# Swapping side chains on a minibinder against a Delftia acidovorans Arc family protein

The starting design was an 84-residue helical minibinder that laid its third and fourth helices against a helical stretch of the target, an Arc family DNA-binding protein from Delftia acidovorans. All structures and binding effects here were computed rather than measured, and may be mistaken.

Target sequence: MASEDVQTNLRLPSELKERLVASAAANNRSLSAEVASRLEASFAGSTEAQDLKNEMLLTRLHLQVSRAEQALLEAKATERDLLDIFEMLNGARAPKDDVEEANQDHLQALQRVRLAEEHVARLRAELDRLEARIGTGAGA

Starting binder: DVVEVVKRLLRRVDDNDDAYEVAKALLEEARSVDNLRDRLYILRALIEFRREQVSKSDDEEEAQFFFRLINEAASILEDRLARQ

This is the structural model for those sequences.
């Protein structure tokens, strides 16, 4: 952007101006160039910090999804084991009360699977919303 | 270059390395980097690696093995004192 600079008048604390003058001299450039460079870096740094925060939030949510997916796998394994126990007792004609207890244990495990499925779905939806929000705000 | 390091580690599965050893290598790399952006990149790669391994297997012992790795990844992410 050559030759598009505009003059702007600012009132600065004298100590700040002195620091800027010294820094500009150390960098072999005008006071105006020093201020412009620092302002550009300030805007870039704010964007960089926001990008890093977004990446941390995404990574944390991915971990939460992974934990929920593991819990779902464990709930399914328990449901399969309890179904097998029910089928074994029923096929062996075990006492009726024992068969019914095994059936109720299996039904409770199945409900826990359904709840775990809902939890995974909720977290995945949250992840999708966060990804969309970050993508929508990429220019911010 | 963290992208190249992660690619090299992931390709070790193709060289008959144990998936557990590859995941451990990714965790150690995530612990060793000083740059938060690089650490997040490696942790995301580990999360996806775990998902691929679990989806390829119906082995419950393998699924439990990777559960520990996800907990270690969470600990690395939340360890703000070691690098700051």
């Amino acid at each position: 952007m050559a030759s598009e600079d505009v003059q702007t008048n600012l009132r600065l604390p004298s100590e700040l101006k002195e620091r800027l003058v010294a820094s500009a001299a150390a960098n072999n450039r005008s006071l105006s160039a020093e201020v412009a460079s620092r302002l550009e870096a300030s805007f870039a740094g704010s964007t960089e910090a926001q990008d890093l925060k977004n990446e941390m939030l995404l990574t944390r949510l991915h971990l939460q999804v992974s934990r929920a997916e593991q819990a779902l796998l464990e709930a399914k394994a328990t449901e399969r084991d309890l179904l097998d126990i029910f089928e074994m007792l029923n096929g062996a004609r075990a006492p009726k009360d024992d068969v019914e207890e095994a059936n109720q244990d299996h039904l409770q495990a199945l409900q826990r699977v359904r709840l775990a499925e809902e939890h995974v779905a909720r977290l995945r939806a949250e992840l999708d919303r966060l990804e969309a929000r970050i993508g929508t705000g990429a220019g911010a | 270059d963290v992208v190249e390091v992660v690619k090299r580690l992931l390709r070790r599965v193709d060289d008959n390395d144990d998936a557990y050893e590859v995941a451990k290598a990714l965790l150690e790399e995530a612990r060793s980097v000083d740059n938060l952006r690089d650490r997040l990149y490696i942790l995301r790669a580990l999360i996806e690696f775990r998902r691929e391994q679990v989806s390829k297997s119906d082995d419950e012992e393998e699924a439990q093995f990777f559960f520990r790795l996800i907990n270690e990844a969470a600990s690395i992410l939340e360890d703000r004192l070691a690098r700051q």

On helix 3, binder L36, L40 and I47 made nonpolar contacts along the target from L52 to L63, while binder R44 and R51 formed salt bridges with target E55 and E69. On helix 4, binder F67 lay against target Q70, and binder E78 paired with target R60.

Every swap below was in the binder, and each mutant was compared with the parent sequence, meaning the best design up to that point.

## R11S, L40A and V54A

Binder L40 rested against target E55, M56 and T59, V54 grazed target L73, and R11 had no stable contact. Together, these swaps were predicted to weaken binding greatly. No reliable pose emerged. Shrinking L40 was the natural suspect, though it was not tested alone.

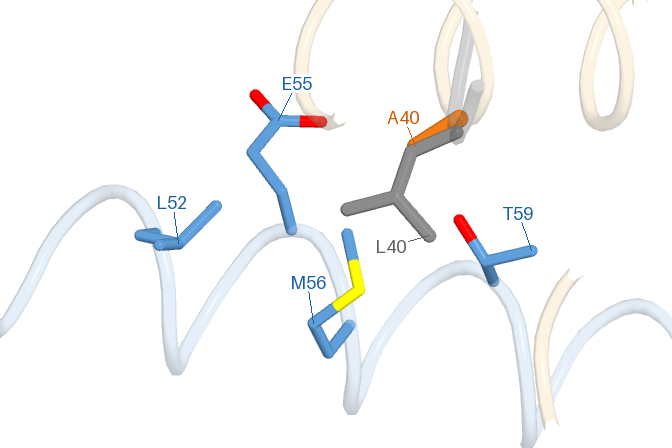
L40A near target L52, E55, M56 and T59, with the old side chain gray, the new one orange and the target's residues blue. In every panel, a dashed line is a polar contact in that particular model; a bond that most other predictions lack is treated as absent in the text.

## I47A, R51K and I70V

Binder I47 sat against target H62 and L63, R51 paired with target E69, and I70 brushed target L63 and S66. The modelled interface was plausibly far less stable after these swaps. The binder could not be placed with confidence, perhaps because two neighboring anchors had changed at once.

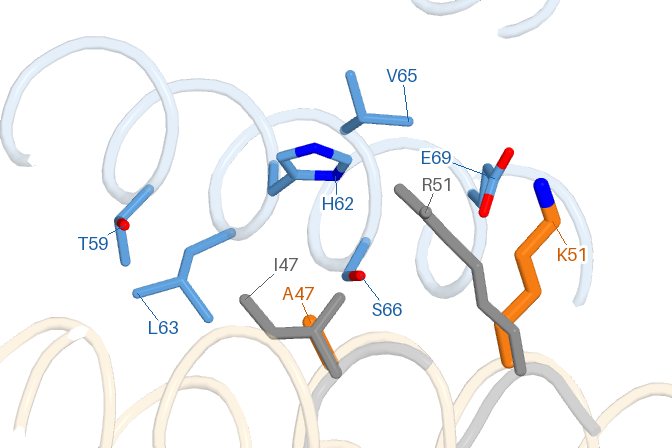
I47A and R51K near target H62, L63 and E69.

## R44L and E78H

Binder R44 bridged to target E55, leaned on target T59 and hydrogen-bonded to target H62, while E78 paired with target R60. This mutant's predicted affinity fell sharply. Its pose was uncertain, and removing two salt bridges together was a possible cause.

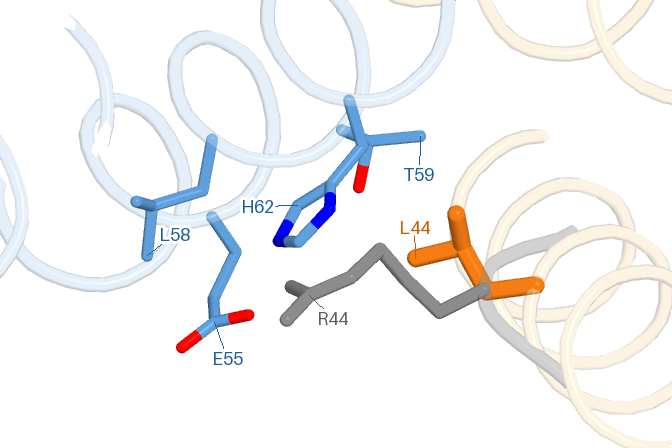
R44L laid onto the earlier design's pose, near target E55, L58, T59 and H62.

## R50S and A63R

Binder R50 hydrogen-bonded to target Q70, which A63 only skimmed. With both swaps, the model suggested a far better binder, and it became the parent sequence.

S50 made no lasting contact and R63 just reached target L73. Elsewhere, binder R37 gained a salt bridge to target D51 and L40 a backbone hydrogen bond to target T59, while E78 lost its bridge to target R60. The benefit may have come from a small reseating of the binder, since the new side chains touched so little.

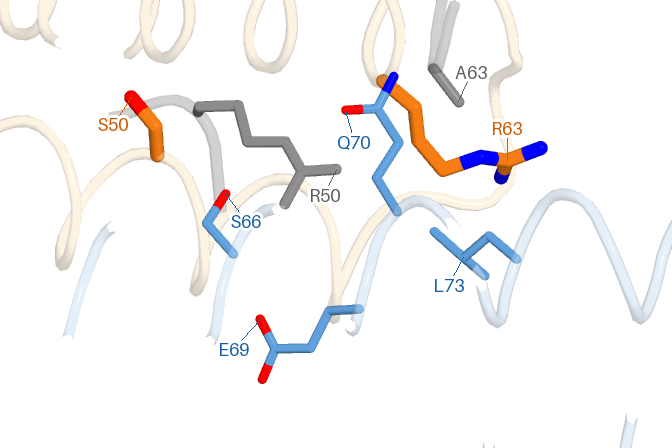
R50S and A63R near target S66, E69, Q70 and L73.

## R37F

Binder R37 lay against target D51 and L52, forming a salt bridge with the aspartate. Predicted affinity improved with phenylalanine there, and the swap was kept.

F37 covered target D51, L52 and E55, and binder R44 also settled against target E55. A broad ring over the leucine and the carbon portions of the acidic side chains was apparently worth more than the ion pair.

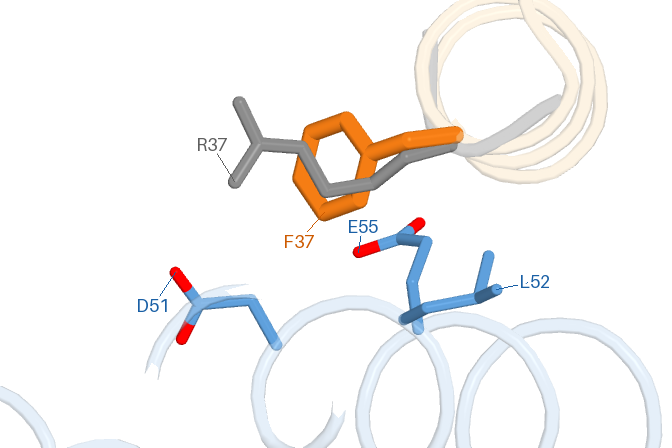
R37F near target D51, L52 and E55.

## F37S, L40A and I70V

Binder F37 covered target D51, L52 and E55, L40 met target E55, M56 and T59, and I70 touched target S66. Per the model, these swaps probably lowered affinity.

S37 reached only target L52, A40 lost target M56, and V70 made only glancing contacts. The smaller side chains likely left this end of the site poorly covered.

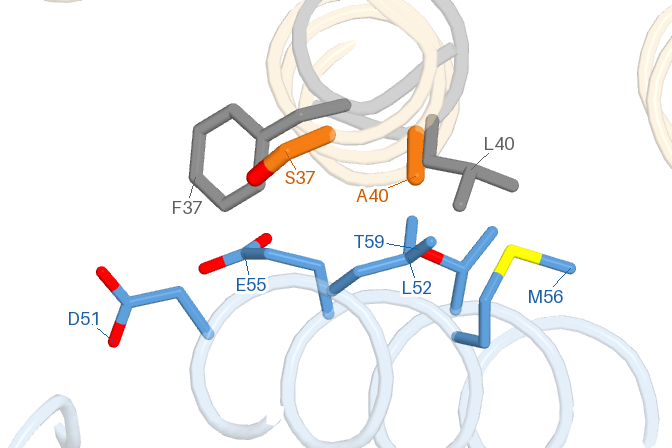
L40A and F37S near target D51, L52, E55, M56 and T59.

## L40G and R51S

Binder L40 rested on target E55 and M56. R51 by now hydrogen-bonded to target H62, lay along target V65 and S66, and paired with target E69, despite the nearby positive charge of target R124. The pair of swaps was predicted to weaken binding severely.

No dependable pose was found. Both positions had lost most or all of their side chain, and glycine may also have destabilized helix 3.

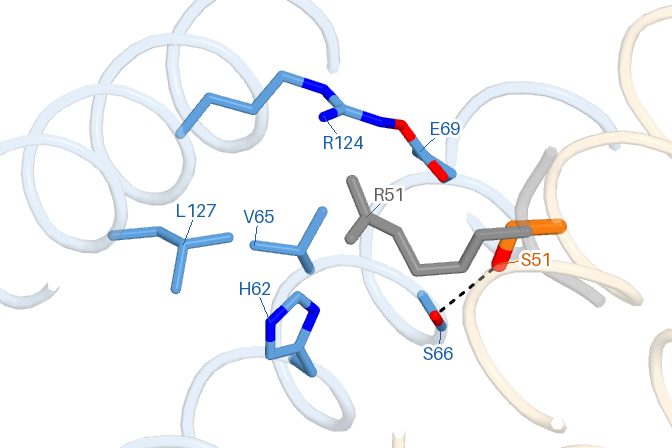
R51S near target H62, V65, S66, E69 and R124.

## I47R

Binder I47 nestled against target H62 and L63. With arginine in its place, the computed interface was plausibly much less stable. The model could not settle on a pose, which suggested that a long, charged side chain did not suit this largely nonpolar spot.

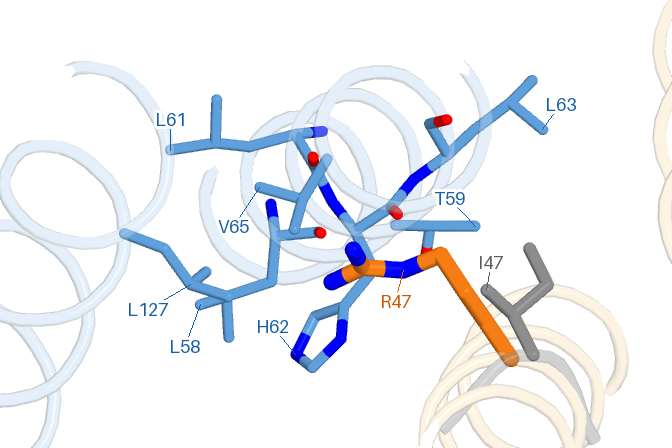
I47R laid onto the earlier design's pose, near target T59, H62 and L63.

## F37A, L40V and Y41K

Binder F37, L40 and Y41 all touched target E55, with F37 also covering target D51 and L52. The mutant's expected affinity decreased steeply.

A37 only grazed target L52, although V40 still met target E55 and M56, and K41 stayed against target E55. Binder R44 no longer lay closely along that glutamate. Losing the ring at 37 was a likely contributor, and the added positive charge evidently did not compensate.

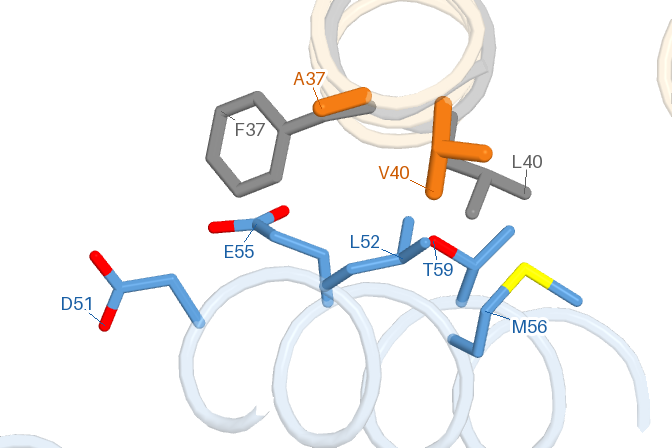
L40V and F37A near target D51, L52, E55 and M56.

## E48I, I70V and E78D

Binder E48 lay against target H62, close to the like charge of target E131. I70 touched target S66, and E78 brushed target R67. The model rated this a likely better binder, and all three swaps entered the parent sequence.

I48 kept the contact with target H62, V70 skimmed target L63 and S66, and D78 had no persistent partner. Relief of charge repulsion at 48 was a reasonable explanation, but no mutant isolated it.

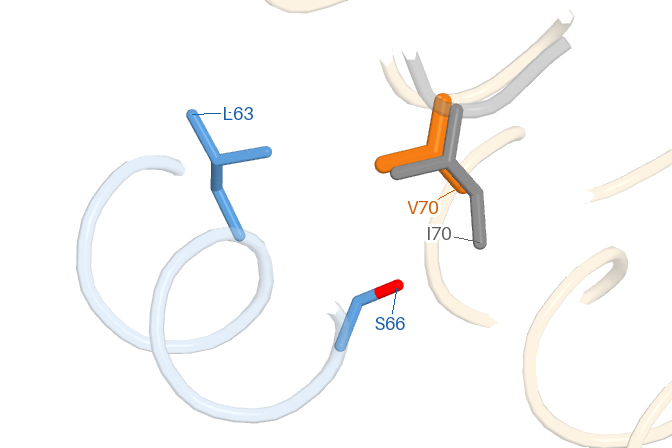
I70V near target L63 and S66.

## A74Q

Binder A74 sat against target L63. Predicted affinity worsened greatly with this swap. The binder adopted a different pose, in which Q74 had no stable target contact. The original arrangement probably had no room for a larger, polar side chain against the leucine.

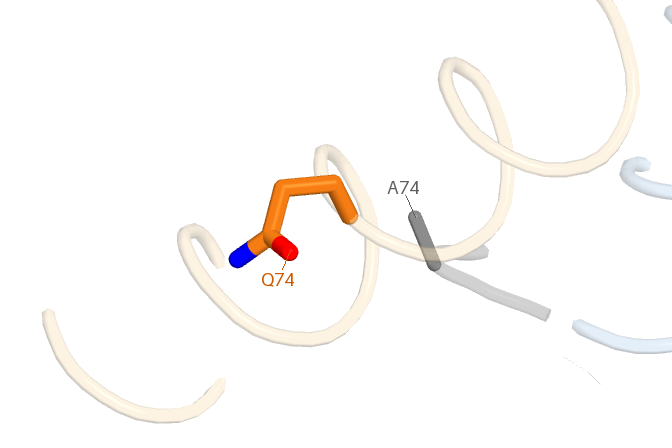
A74Q with the old binder laid onto the new pose, where no target residue is close enough to be drawn.

## R44S

Binder R44 stretched across target E55, L58, T59 and H62, with a salt bridge to the glutamate. According to the model, serine here probably reduced affinity.

S44 offered only a hydrogen bond to target T59. Binder L77 and D78 picked up contacts with target R60, but these seemingly could not replace the arginine's reach and charge.

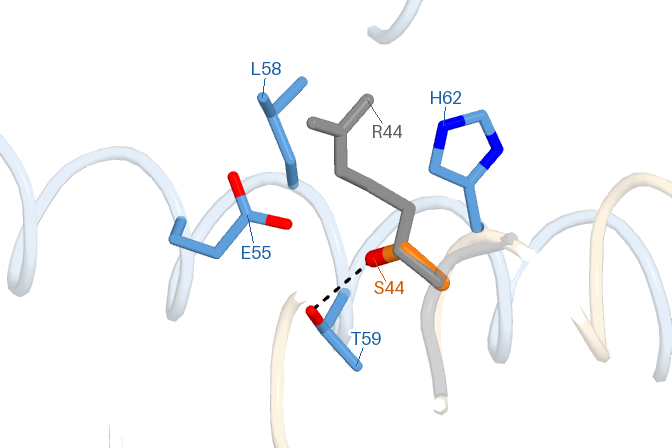
R44S near target E55, L58, T59 and H62.

## R51Q

Binder R51 engaged target H62, V65, S66 and E69. Changing it to glutamine was predicted to weaken binding. Q51 hydrogen-bonded to target S66 and touched target E69, but the salt bridge and the hydrogen bond to target H62 were gone. Polarity alone did not appear to be enough.

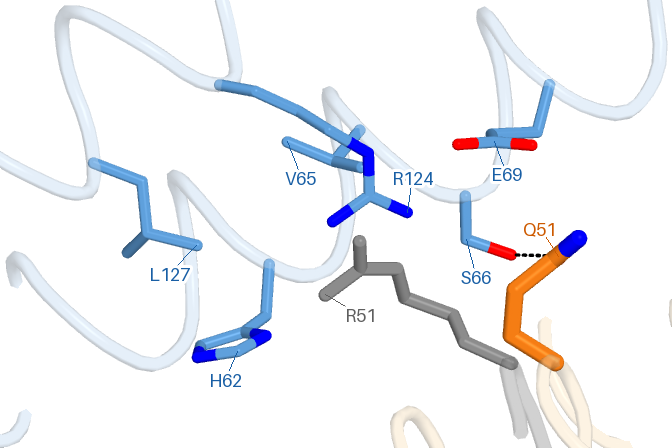
R51Q near target H62, V65, S66 and E69.

## V54A and F66Y

Binder V54 lightly touched target L73, and F66 had no regular target contact. The modelled interface was plausibly less stable afterward. Neither new residue engaged the target, and the contacts did little to explain the loss.

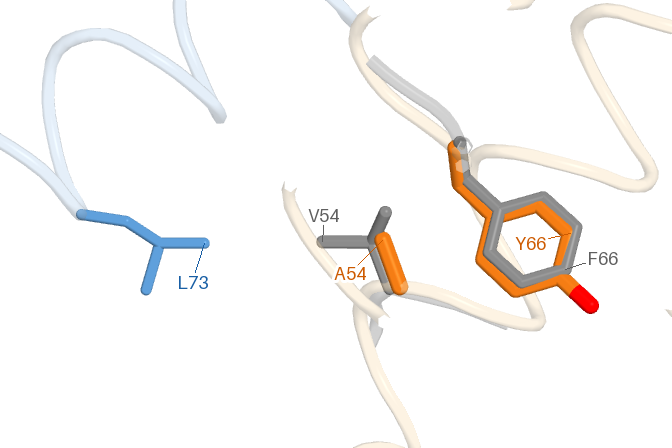
V54A and F66Y near target L73.

## I47A, V54A and A74G

Binder I47 and A74 both met target L63, I47 also met target H62, and V54 grazed target L73. Computed affinity dropped by a large margin.

A47 kept both neighbors, A54 lost its contact, and G74 only brushed target L63 and R67. Binder L77 gained contacts with target R60 and L63. Thinner coverage of the target's leucines, along with a glycine in helix 4, may have been responsible.

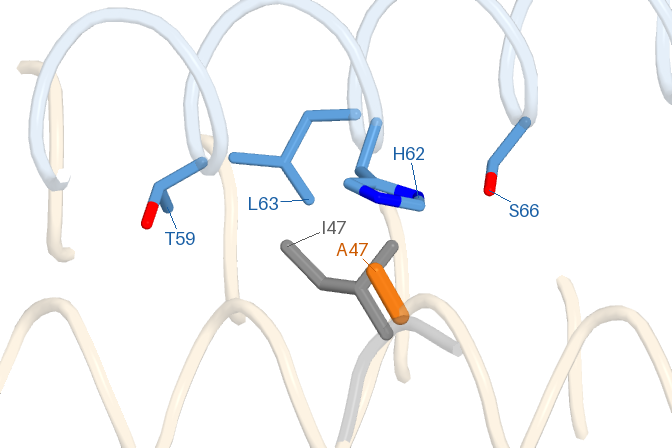
I47A near target T59, H62, L63 and S66.

## E21K and R51K

Binder E21, on helix 2, had no steady partner on the target, whereas R51 spanned target H62 to E69. The prediction was a likely poorer binder than the parent sequence.

K21 stayed out of contact, and K51 merely rested against target E69. Lysine preserved the charge but probably could not reproduce the contacts of arginine's flat, branched tip.

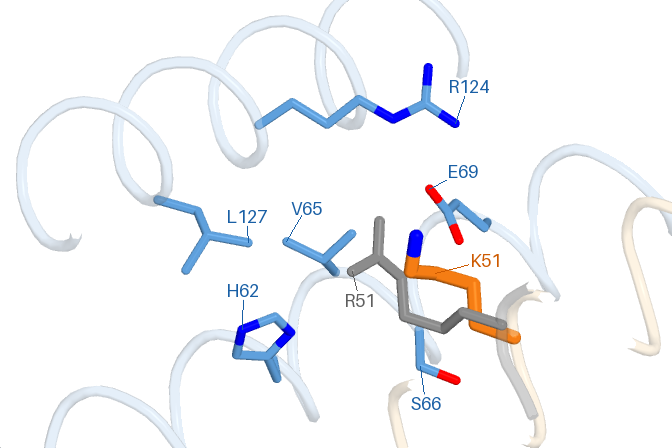
R51K near target H62, V65, S66 and E69.

## L43V, R51K and F67K

Binder L43 skimmed target T59, R51 held its network around target E69, and F67 lay over target Q70 and L73. Predicted affinity was much worse for this mutant.

V43 met target T59, and K51 did form a salt bridge with target E69, but it lacked arginine's other contacts. K67 lost target L73, and binder L81 lost target M56. Restoring an ion pair apparently could not offset the missing surface contact.

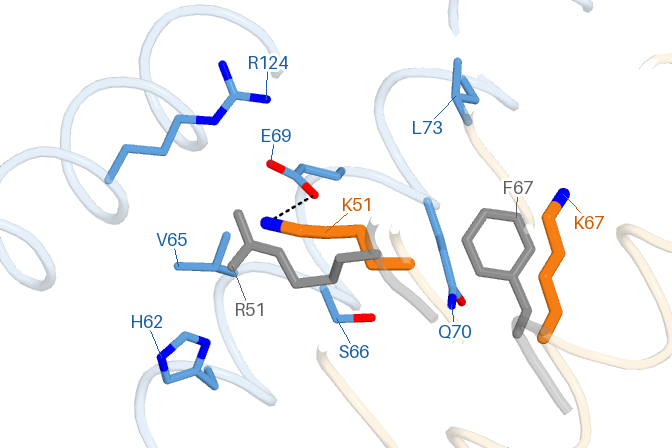
R51K and F67K near target H62, E69, Q70 and L73.

## L40T, I47E and A74I

Binder L40 rested on target E55 and M56, I47 on target H62 and L63, and A74 on target L63. Per the model, the combination probably cut affinity drastically.

No trustworthy pose resulted. Polar groups at 40 and 47 or crowding at 74 could each have contributed.

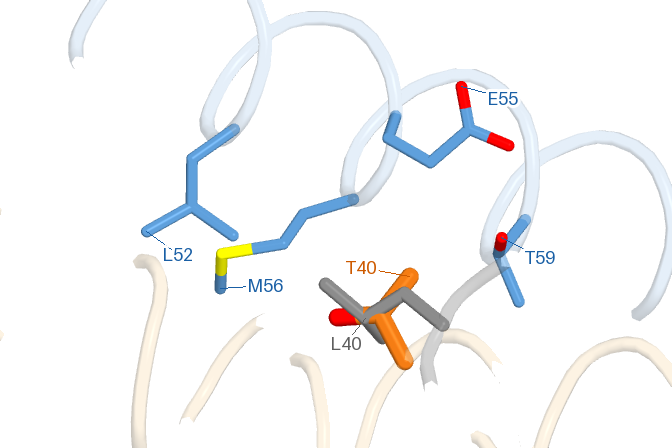
L40T near target L52, E55, M56 and T59.

## R51Y and L77A

Binder R51 contacted target H62, V65, S66 and E69, while L77 lightly touched target M56, R60 and L63. These swaps were predicted to weaken binding considerably.

Y51 only brushed target S66 and R124, A77 grazed target T59, and binder L40 slipped off target E55. The tyrosine seemed unable to stand in for arginine, though the smaller residue at 77 may have shared the blame.

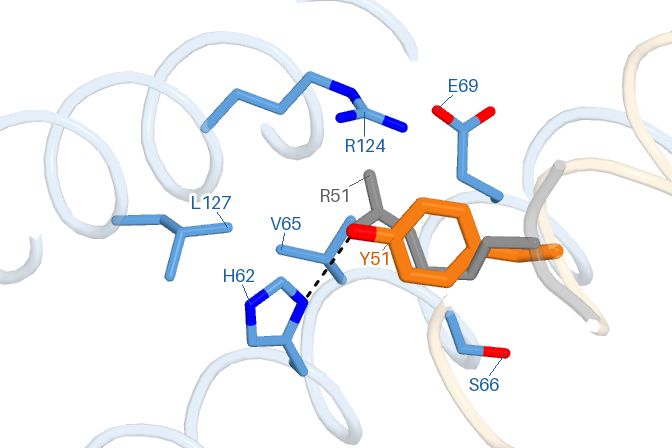
R51Y near target H62, S66, E69 and R124.

## The final design and what the target favored

The best design overall carried R37F, E48I, R50S, A63R, I70V and E78D. It was predicted to bind far better than the starting design, and its interface was modelled with confidence.

Final binder: DVVEVVKRLLRRVDDNDDAYEVAKALLEEARSVDNLFDRLYILRALIIFSREQVSKSDDEEERQFFFRLVNEAASILDDRLARQ

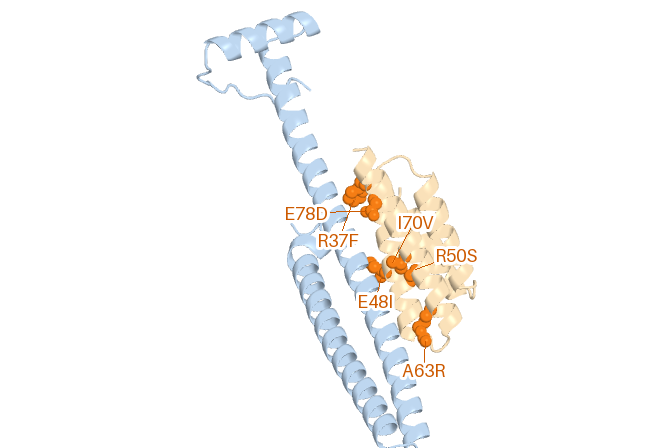
The whole final complex, with the target pale blue, the binder pale orange and the side chains that differ from the start as orange spheres.

The predictions favored an interface carried mainly by binder helix 3. At one end, they preferred an aromatic ring at binder 37 over target D51, L52 and E55, with leucine at 40 against target M56. In the middle, they favored isoleucine at binder 47 against target H62 and L63. The best design also had a neutral isoleucine at 48, in place of an acid near target E131.

Arginine was favored at binder 44 and 51, where it both paired with a target glutamate (E55 and E69, respectively) and lay across the neighboring surface. On helix 4, the predictions favored a small alanine at binder 74 against target L63 and, on less direct evidence, phenylalanine at 67 over target Q70 and L73.

The changes they disfavored were charge at binder 47, a larger side chain or glycine at 74, smaller residues at 37 and 40, and any tested substitute for the arginines at 44 and 51, including lysine at 51.